Side-chain swaps in a minibinder against RsbW

The target is the serine/threonine-protein kinase RsbW from Microbacterium.

Target sequence: MNTPSQPSPAEHVAAIRCPPDSVEDAHNFVEAVWEEHPDVVATDRMAMELVLSELVSNIIQNNPKRDVLCDVVVTVDNLELRLRTSDTGIAMIAKAGAGVMPEDTAESGRGLALIEMVTRSMDYRREQDRNVWLAVIDRSS

Starting binder, 64 residues: QDKDDFRRRIEELIAELRILLRKLIKIKSNGEMTEEQREEARELREEAAEVLEELREMEEEERR

A model of the two together, with the target as the first chain:
């Protein structure tokens, strides 16, 4: 007897221009994702929404004098939620010329620490001219 | 009645978290933030993360 394989994770994609409308647009996009996945419980939705808010806010605050394009991919799986962002902003590590972390360091560090509290993992890499973040959230159910 | 109080508390935390997220979205949607708005956003983020952590702990306790 053949057991059905697990369905493929559903991927949802948006492109968002930062600033300043990008945070609200990102949340509108994620709300549409939830309409297609009614089984994702409220606490997991809110964890994703918090992470998205922090990532997009960091992108905007780190790039106050330039337009940034941010591609957002949300993946919904039975066991986890994934959020991948790819933005054209300045590099997180290469910010500086003076060795200073983004926006006086403390603000970005506290935002990332909060994200790490609510995610299983958070990974960063710089690919060509884009910052790529991957956040993974365990689903409660 | 402990079950009713437990579920009521969960619903209160969900409502609180939704309010915090709406405030964050509004602050972050208006372009450059003032110093006061940056501090408010920081406080809202920290409070939201604390509320979410409490929710997760309560949901784990309910499953026991």
């Amino acid at each position: 007897m053949n057991t059905p394989s697990q369905p493929s994770p559903a991927e949802h994609v948006a492109a968002i221009r930062c600033p300043p409308d990008s945070v609200e647009d990102a949340h509108n996009f994620v709300e549409a994702v939830w309409e297609e996945h009614p089984d994702v419980v409220a606490t997991d939705r809110m964890a994703m929404e918090l992470v998205l808010s922090e990532l997009v806010s960091n992108i905007i605050q780190n790039n106050p004098k330039r337009d940034v394009l941010c591609d957002v991919v949300v993946t919904v799986d039975n066991l986890e939620l994934r959020l991948r962002t790819s933005d054209t902003g300045i590099a997180m590590i290469a910010k500086a010329g003076a060795g200073v972390m983004p926006e006086d360091t403390a603000e970005s560090g506290r935002g990332l620490a909060l994200i790490e509290m609510v995610t299983r993992s958070m990974d960063y890499r710089r690919e060509q001219d884009r910052n790529v973040w991957l956040a993974v959230i365990d689903r409660s159910s | 009645q402990d079950k009713d109080d437990f579920r009521r508390r969960i619903e209160e935390l969900i409502a609180e978290l939704r309010i915090l997220l709406r405030k964050l979205i509004k602050i972050k949607s208006n372009g450059e933030m003032t110093e006061e708005q940056r501090e408010e956003a920081r406080e809202l983020r920290e409070e939201a993360a604390e509320v979410l952590e409490e929710l997760r702990e309560m949901e784990e306790e309910e499953r026991r």

All structures and binding outcomes here came from prediction, not measurement.

E32F, in the binder's loop, was predicted to be binding-neutral. Neither the starting design nor this mutant could be placed reliably on the target, so trading an acid for an aromatic ring revealed nothing about contacts. The starting design remained the reference, the design on which each swap was made and against which it was judged.

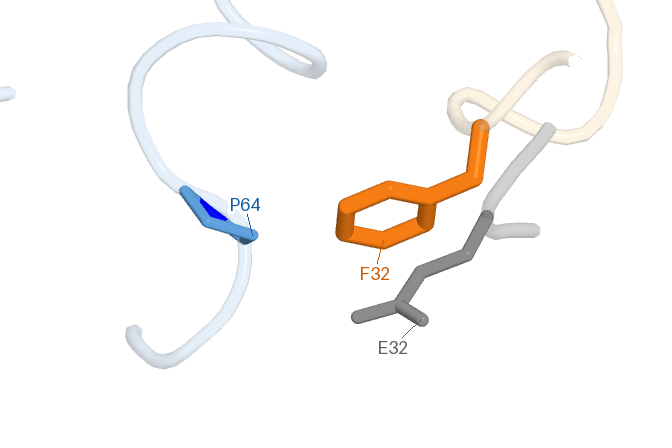
E32F near target P64, with the old side chain in gray, the new one in orange and the target in blue. These views use one predicted model apiece and draw its polar contacts as dashes; only those that persist from model to model count as bonds in the text.

Where L55F was made, in helix 2, predicted affinity slipped. Phenylalanine is bulkier and more rigid than leucine, but without a dependable binding position the loss could not be traced to a contact.

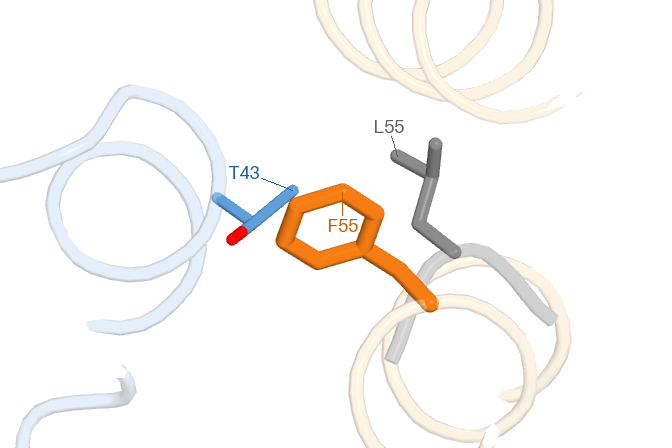
L55F beside target T43.

Following L21A, in helix 1, modelled binding was reduced. Alanine removed most of a hydrophobic side chain, which may have mattered, although the placement was still too uncertain to say.

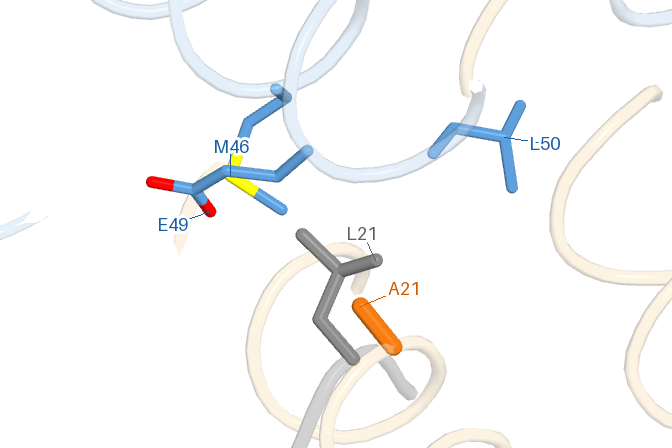
L21A with target M46, E49 and L50.

With R42K, in helix 2, the binder was expected to bind about as tightly as the reference. The swap kept the positive charge and left the binding position unresolved.

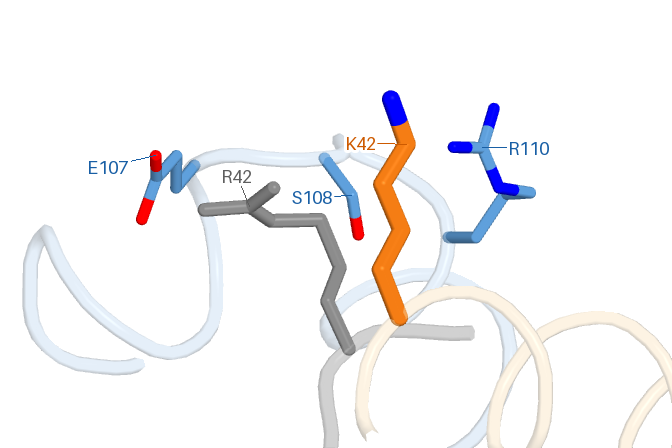
R42K with target E107, S108 and R110.

The I25L mutant was predicted to bind less avidly than the reference. This helix 1 swap only moved a branch in the side chain, and there were no trustworthy contacts to explain its cost.

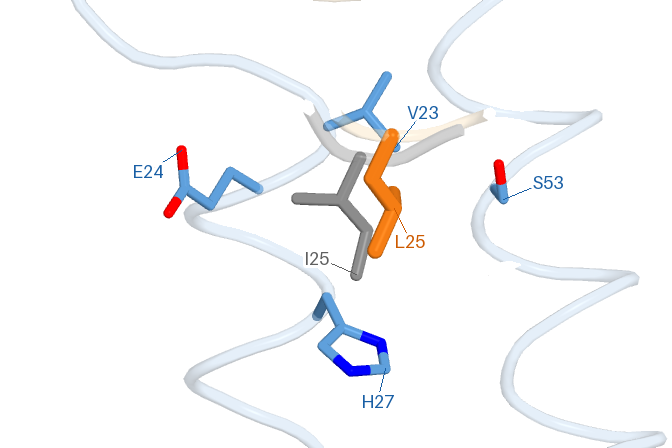
I25L with target V23, E24, H27 and S53.

R63Q, near the end of helix 2, was predicted to preserve affinity. Removing the charge brought no clear binding position either. None of the swaps so far was carried forward.

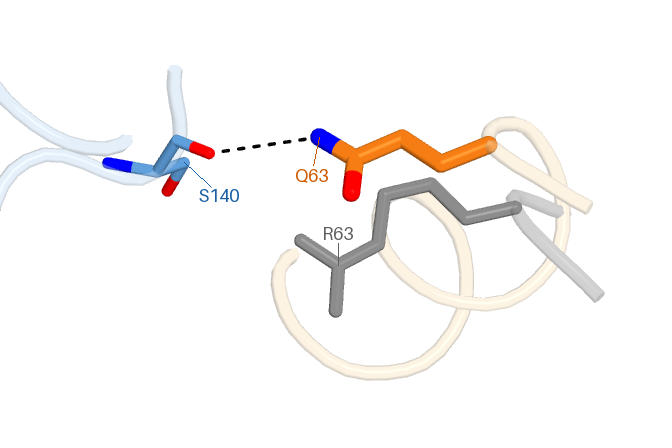
R63Q beside target S140.

K28L, in helix 1, helped predicted binding greatly. The binder now took up a well-defined position, with L28 resting against target V23, S53 and S57. Burying a lysine means stripping water from its charge, whereas leucine is readily buried, so it probably suited this uncharged patch better. This mutant became the reference.

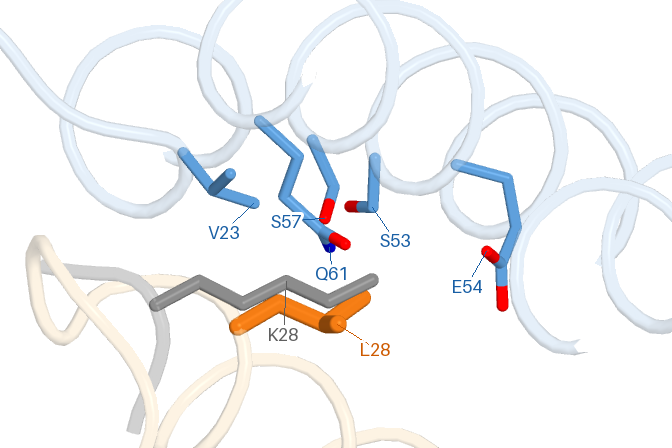
K28L with target V23, S53, E54, S57 and Q61.

Where I14E was made, in helix 1, computed affinity climbed. The isoleucine had leaned on target T43. The glutamate lay against target A42 and M46 and formed a salt bridge with target R45.

The binder also shifted. Its R18 paired with target E49, though it came close to the like charge of target R45, and its R22 paired with target E24. Binder L28 left target V23 and S53, and binder S29 lost a hydrogen bond to the backbone of target E24. The new polar partnerships apparently outweighed these losses, and I14E joined K28L in the reference.

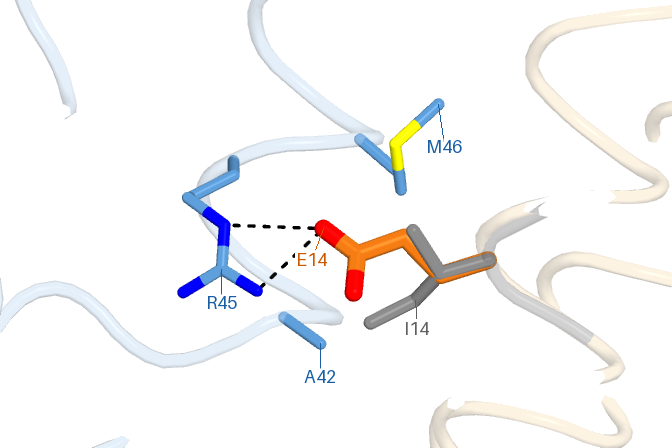
I14E with target A42, R45 and M46, the old binder laid onto the new pose.

Following L17I, in helix 1, predicted binding was sharply reduced. Leucine had sat against target M46, but isoleucine only grazed it. The binder moved, and although its A48 reached target L114, its E14 lost both M46 and the salt bridge to target R45. Isoleucine branches nearer the backbone, which suggests that shape mattered here as well as hydrophobicity. L17 was retained.

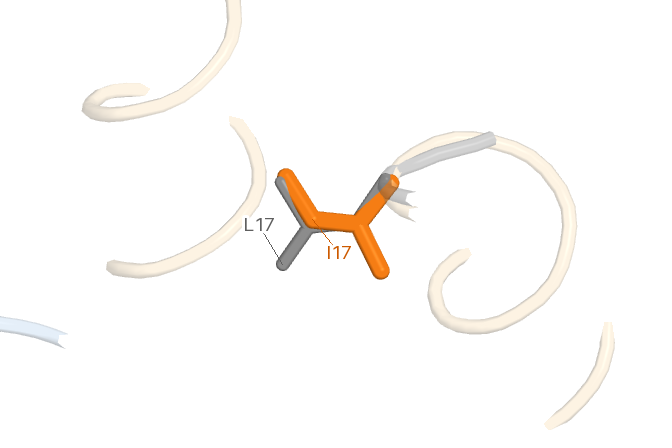
L17I, the old binder laid onto the new pose, with no target residue close enough to draw.

With L28K, which restored the original lysine, the binder was expected to bind less tightly. Leucine had been touching target S57 and Q61. Lysine touched target V23 and S57 and made a salt bridge with target E54. However, the binder shifted and, despite some new contacts, lost the bridges from its E14 to target R45 and from its R18 to target E49. The new ion pair seemingly could not repay the rearrangement, and leucine stayed.

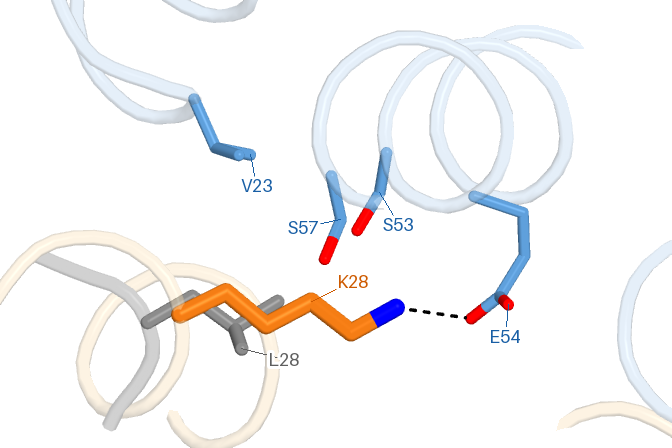
L28K with target V23, S53, E54 and S57, the old binder laid onto the new pose.

The E59F mutant was predicted to bind more avidly than the reference. In helix 2, the glutamate had touched target V41, A42 and T43, hydrogen bonding to the backbone of A42 and to both the backbone and side chain of T43. Phenylalanine gave up those bonds and lay against target T43 and S140.

Binder E14 now made the hydrogen bonds to T43, releasing target R45. Binder L28 regained target V23, while binder R22 lost its bridge to target E24. One reading is that a single glutamate was enough to satisfy T43, leaving position 59 free to cover surface with a ring. E59F was added to the reference.

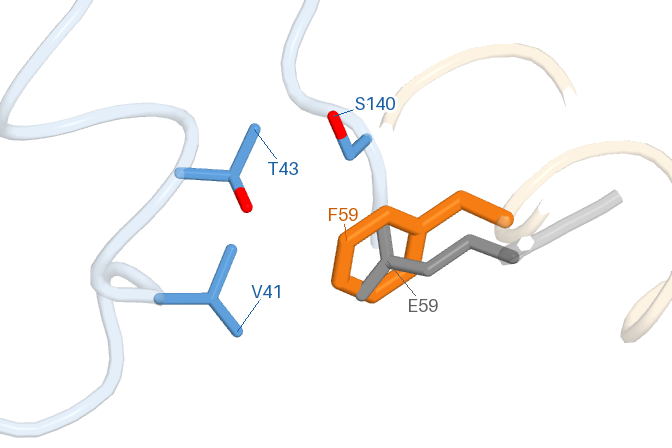
E59F with target V41, T43 and S140, the old binder laid onto the new pose.

L55F, tried again on this reference, was predicted to reduce affinity severely. Both leucine and phenylalanine touched target T43, but with the ring present, binder E14 lost its hydrogen bonds to T43 and its contact with target M46. The larger side chain may have crowded this site. Leucine, preferred in both backgrounds, was kept.

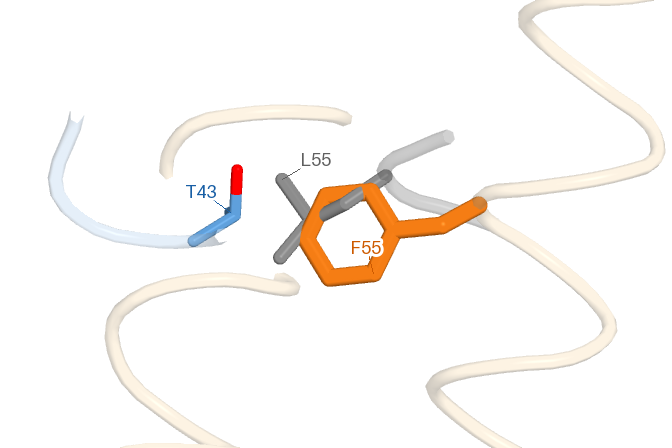
L55F with target T43.

E50D, in helix 2, was binding-neutral in the prediction. Neither acid made lasting contact with the target, so shortening the side chain presumably had little to disturb. The reference was unchanged.

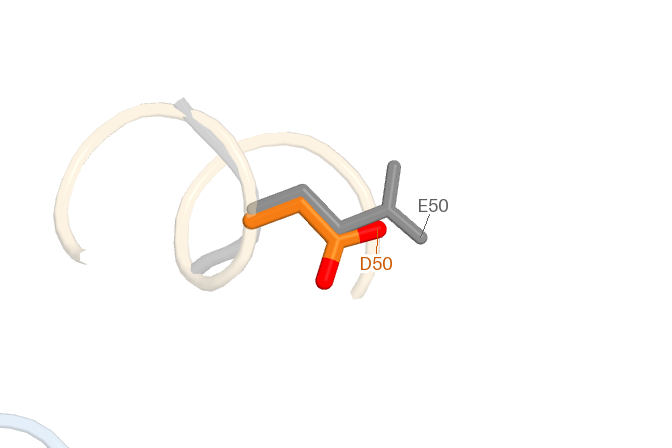
E50D, with no target residue close enough to draw.

Where E14I was made, restoring the original isoleucine, computed affinity fell steeply. Glutamate had touched target A42 and M46 and hydrogen bonded to T43. Isoleucine merely touched T43, as its side chain cannot form such bonds. Helix 2 loosened too, with binder R56 leaving target V118 and binder F59 leaving target S140. With neither position 14 nor 59 offering a carboxylate, T43 probably lacked a polar partner. E14 stayed.

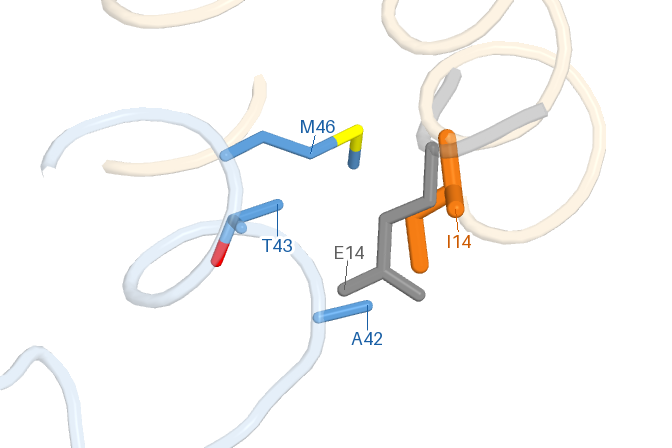
E14I with target A42, T43 and M46.

Following I25V, modelled binding was essentially unaltered, and the swap was not adopted. Both residues touched target H27, so the extra carbon of isoleucine seemed dispensable. Valine and isoleucine both branch at the first side-chain carbon, unlike the leucine tried earlier. That hints at a shape preference, though leucine was tested in a different background.

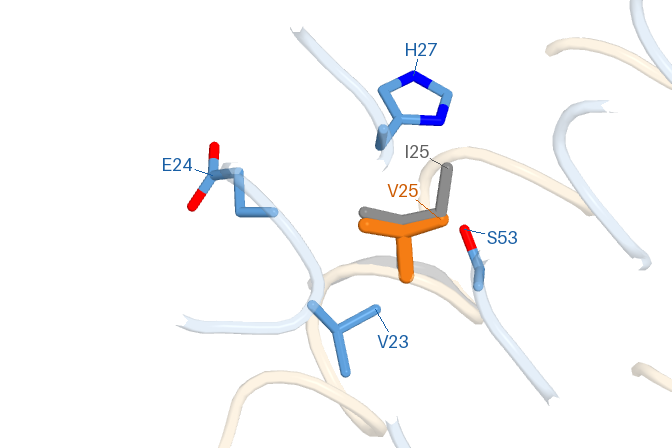
I25V with target V23, E24, H27 and S53.

With R18M, in helix 1, the binder was expected to bind far less tightly. Arginine had rested on target M46, and methionine spread across target A42, T43 and M46. The binder shifted, its A48 met target L114, and its E14 lost A42 and the hydrogen bonds to T43. Methionine appeared to take space the glutamate needed, so wider contact at one position came at a neighbor's expense. R18 was kept.

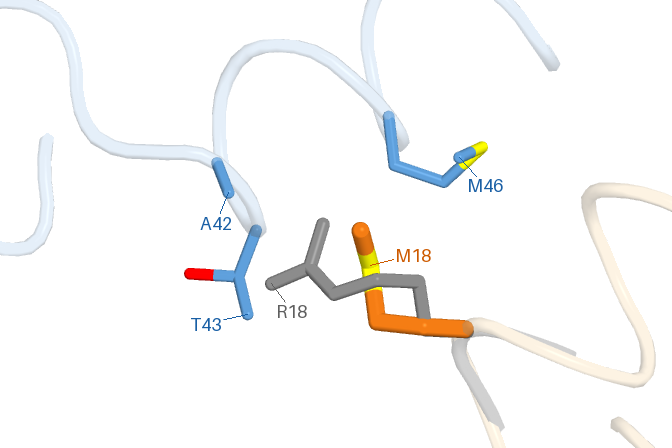
R18M with target A42, T43 and M46, the old binder laid onto the new pose.

The L17W mutant was predicted to bind much less avidly than the reference. Tryptophan kept leucine's contact with target M46 and added target L50. Elsewhere, binder I25, M33 and L52 gained contacts with target V23, Q61 and T43, respectively. Yet binder E14 again lost A42 and its hydrogen bonds to T43. As with isoleucine, a side chain of different shape at position 17 seemed to unseat the glutamate one helical turn away, and the swap was dropped.

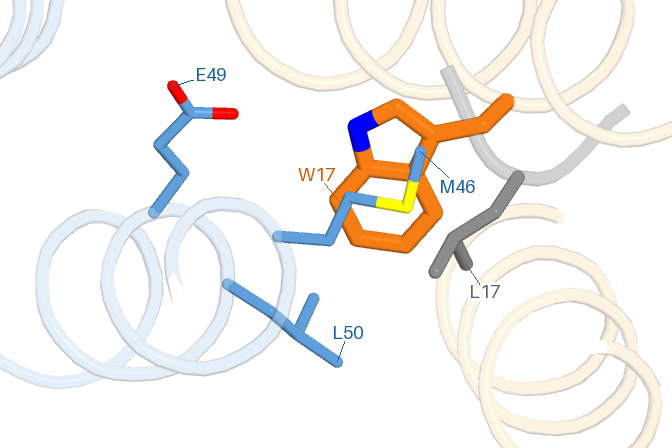
L17W with target M46, E49 and L50.

The best design overall carried K28L, I14E and E59F. It was predicted to bind far better than the starting design, with a confidently modelled interface.

Final sequence: QDKDDFRRRIEELEAELRILLRKLIKILSNGEMTEEQREEARELREEAAEVLEELREMFEEERR

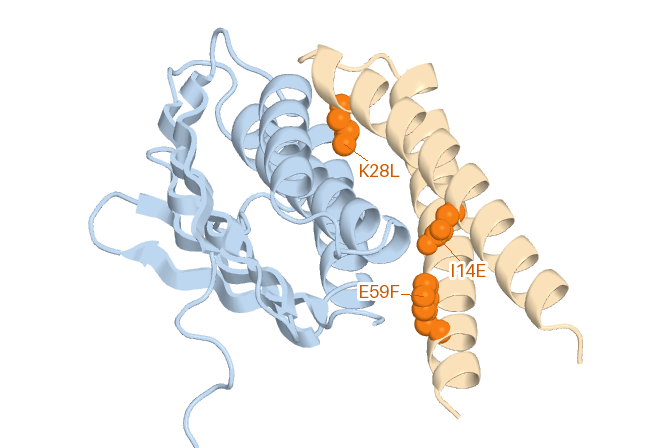
The final complex, with the target in pale blue, the binder in pale orange and the side chains that differ from the start as orange spheres.

Taken together, the predictions favored leucine over lysine at binder position 28, against target V23, S53 and S57. They favored glutamate at 14, hydrogen bonding to target T43, and phenylalanine at 59, covering target T43 and S140. Around these, they preferred leucine at 17 and arginine at 18, both on target M46, and leucine at 55 beside T43. Leucine at 21, which ended up against target M46, E49 and L50, did better than alanine. Either isoleucine or valine served at 25, against target H27.

Other contacts in the model were never varied, so their side-chain needs remain uncertain. Binder R45 formed salt bridges with target E54 and E107, binder L52 lay against target A47 and V118, and binder S29 and R56 hydrogen bonded to the backbone of target E24 and V118, respectively.

The predictions argued most consistently against disturbing binder E14. Isoleucine or tryptophan at 17, methionine at 18 and phenylalanine at 55 each cost it contacts, and each brought a large predicted loss, even when hydrophobic contact grew elsewhere. The favored binder kept that glutamate engaged with the target and surrounded it with side chains that left it room.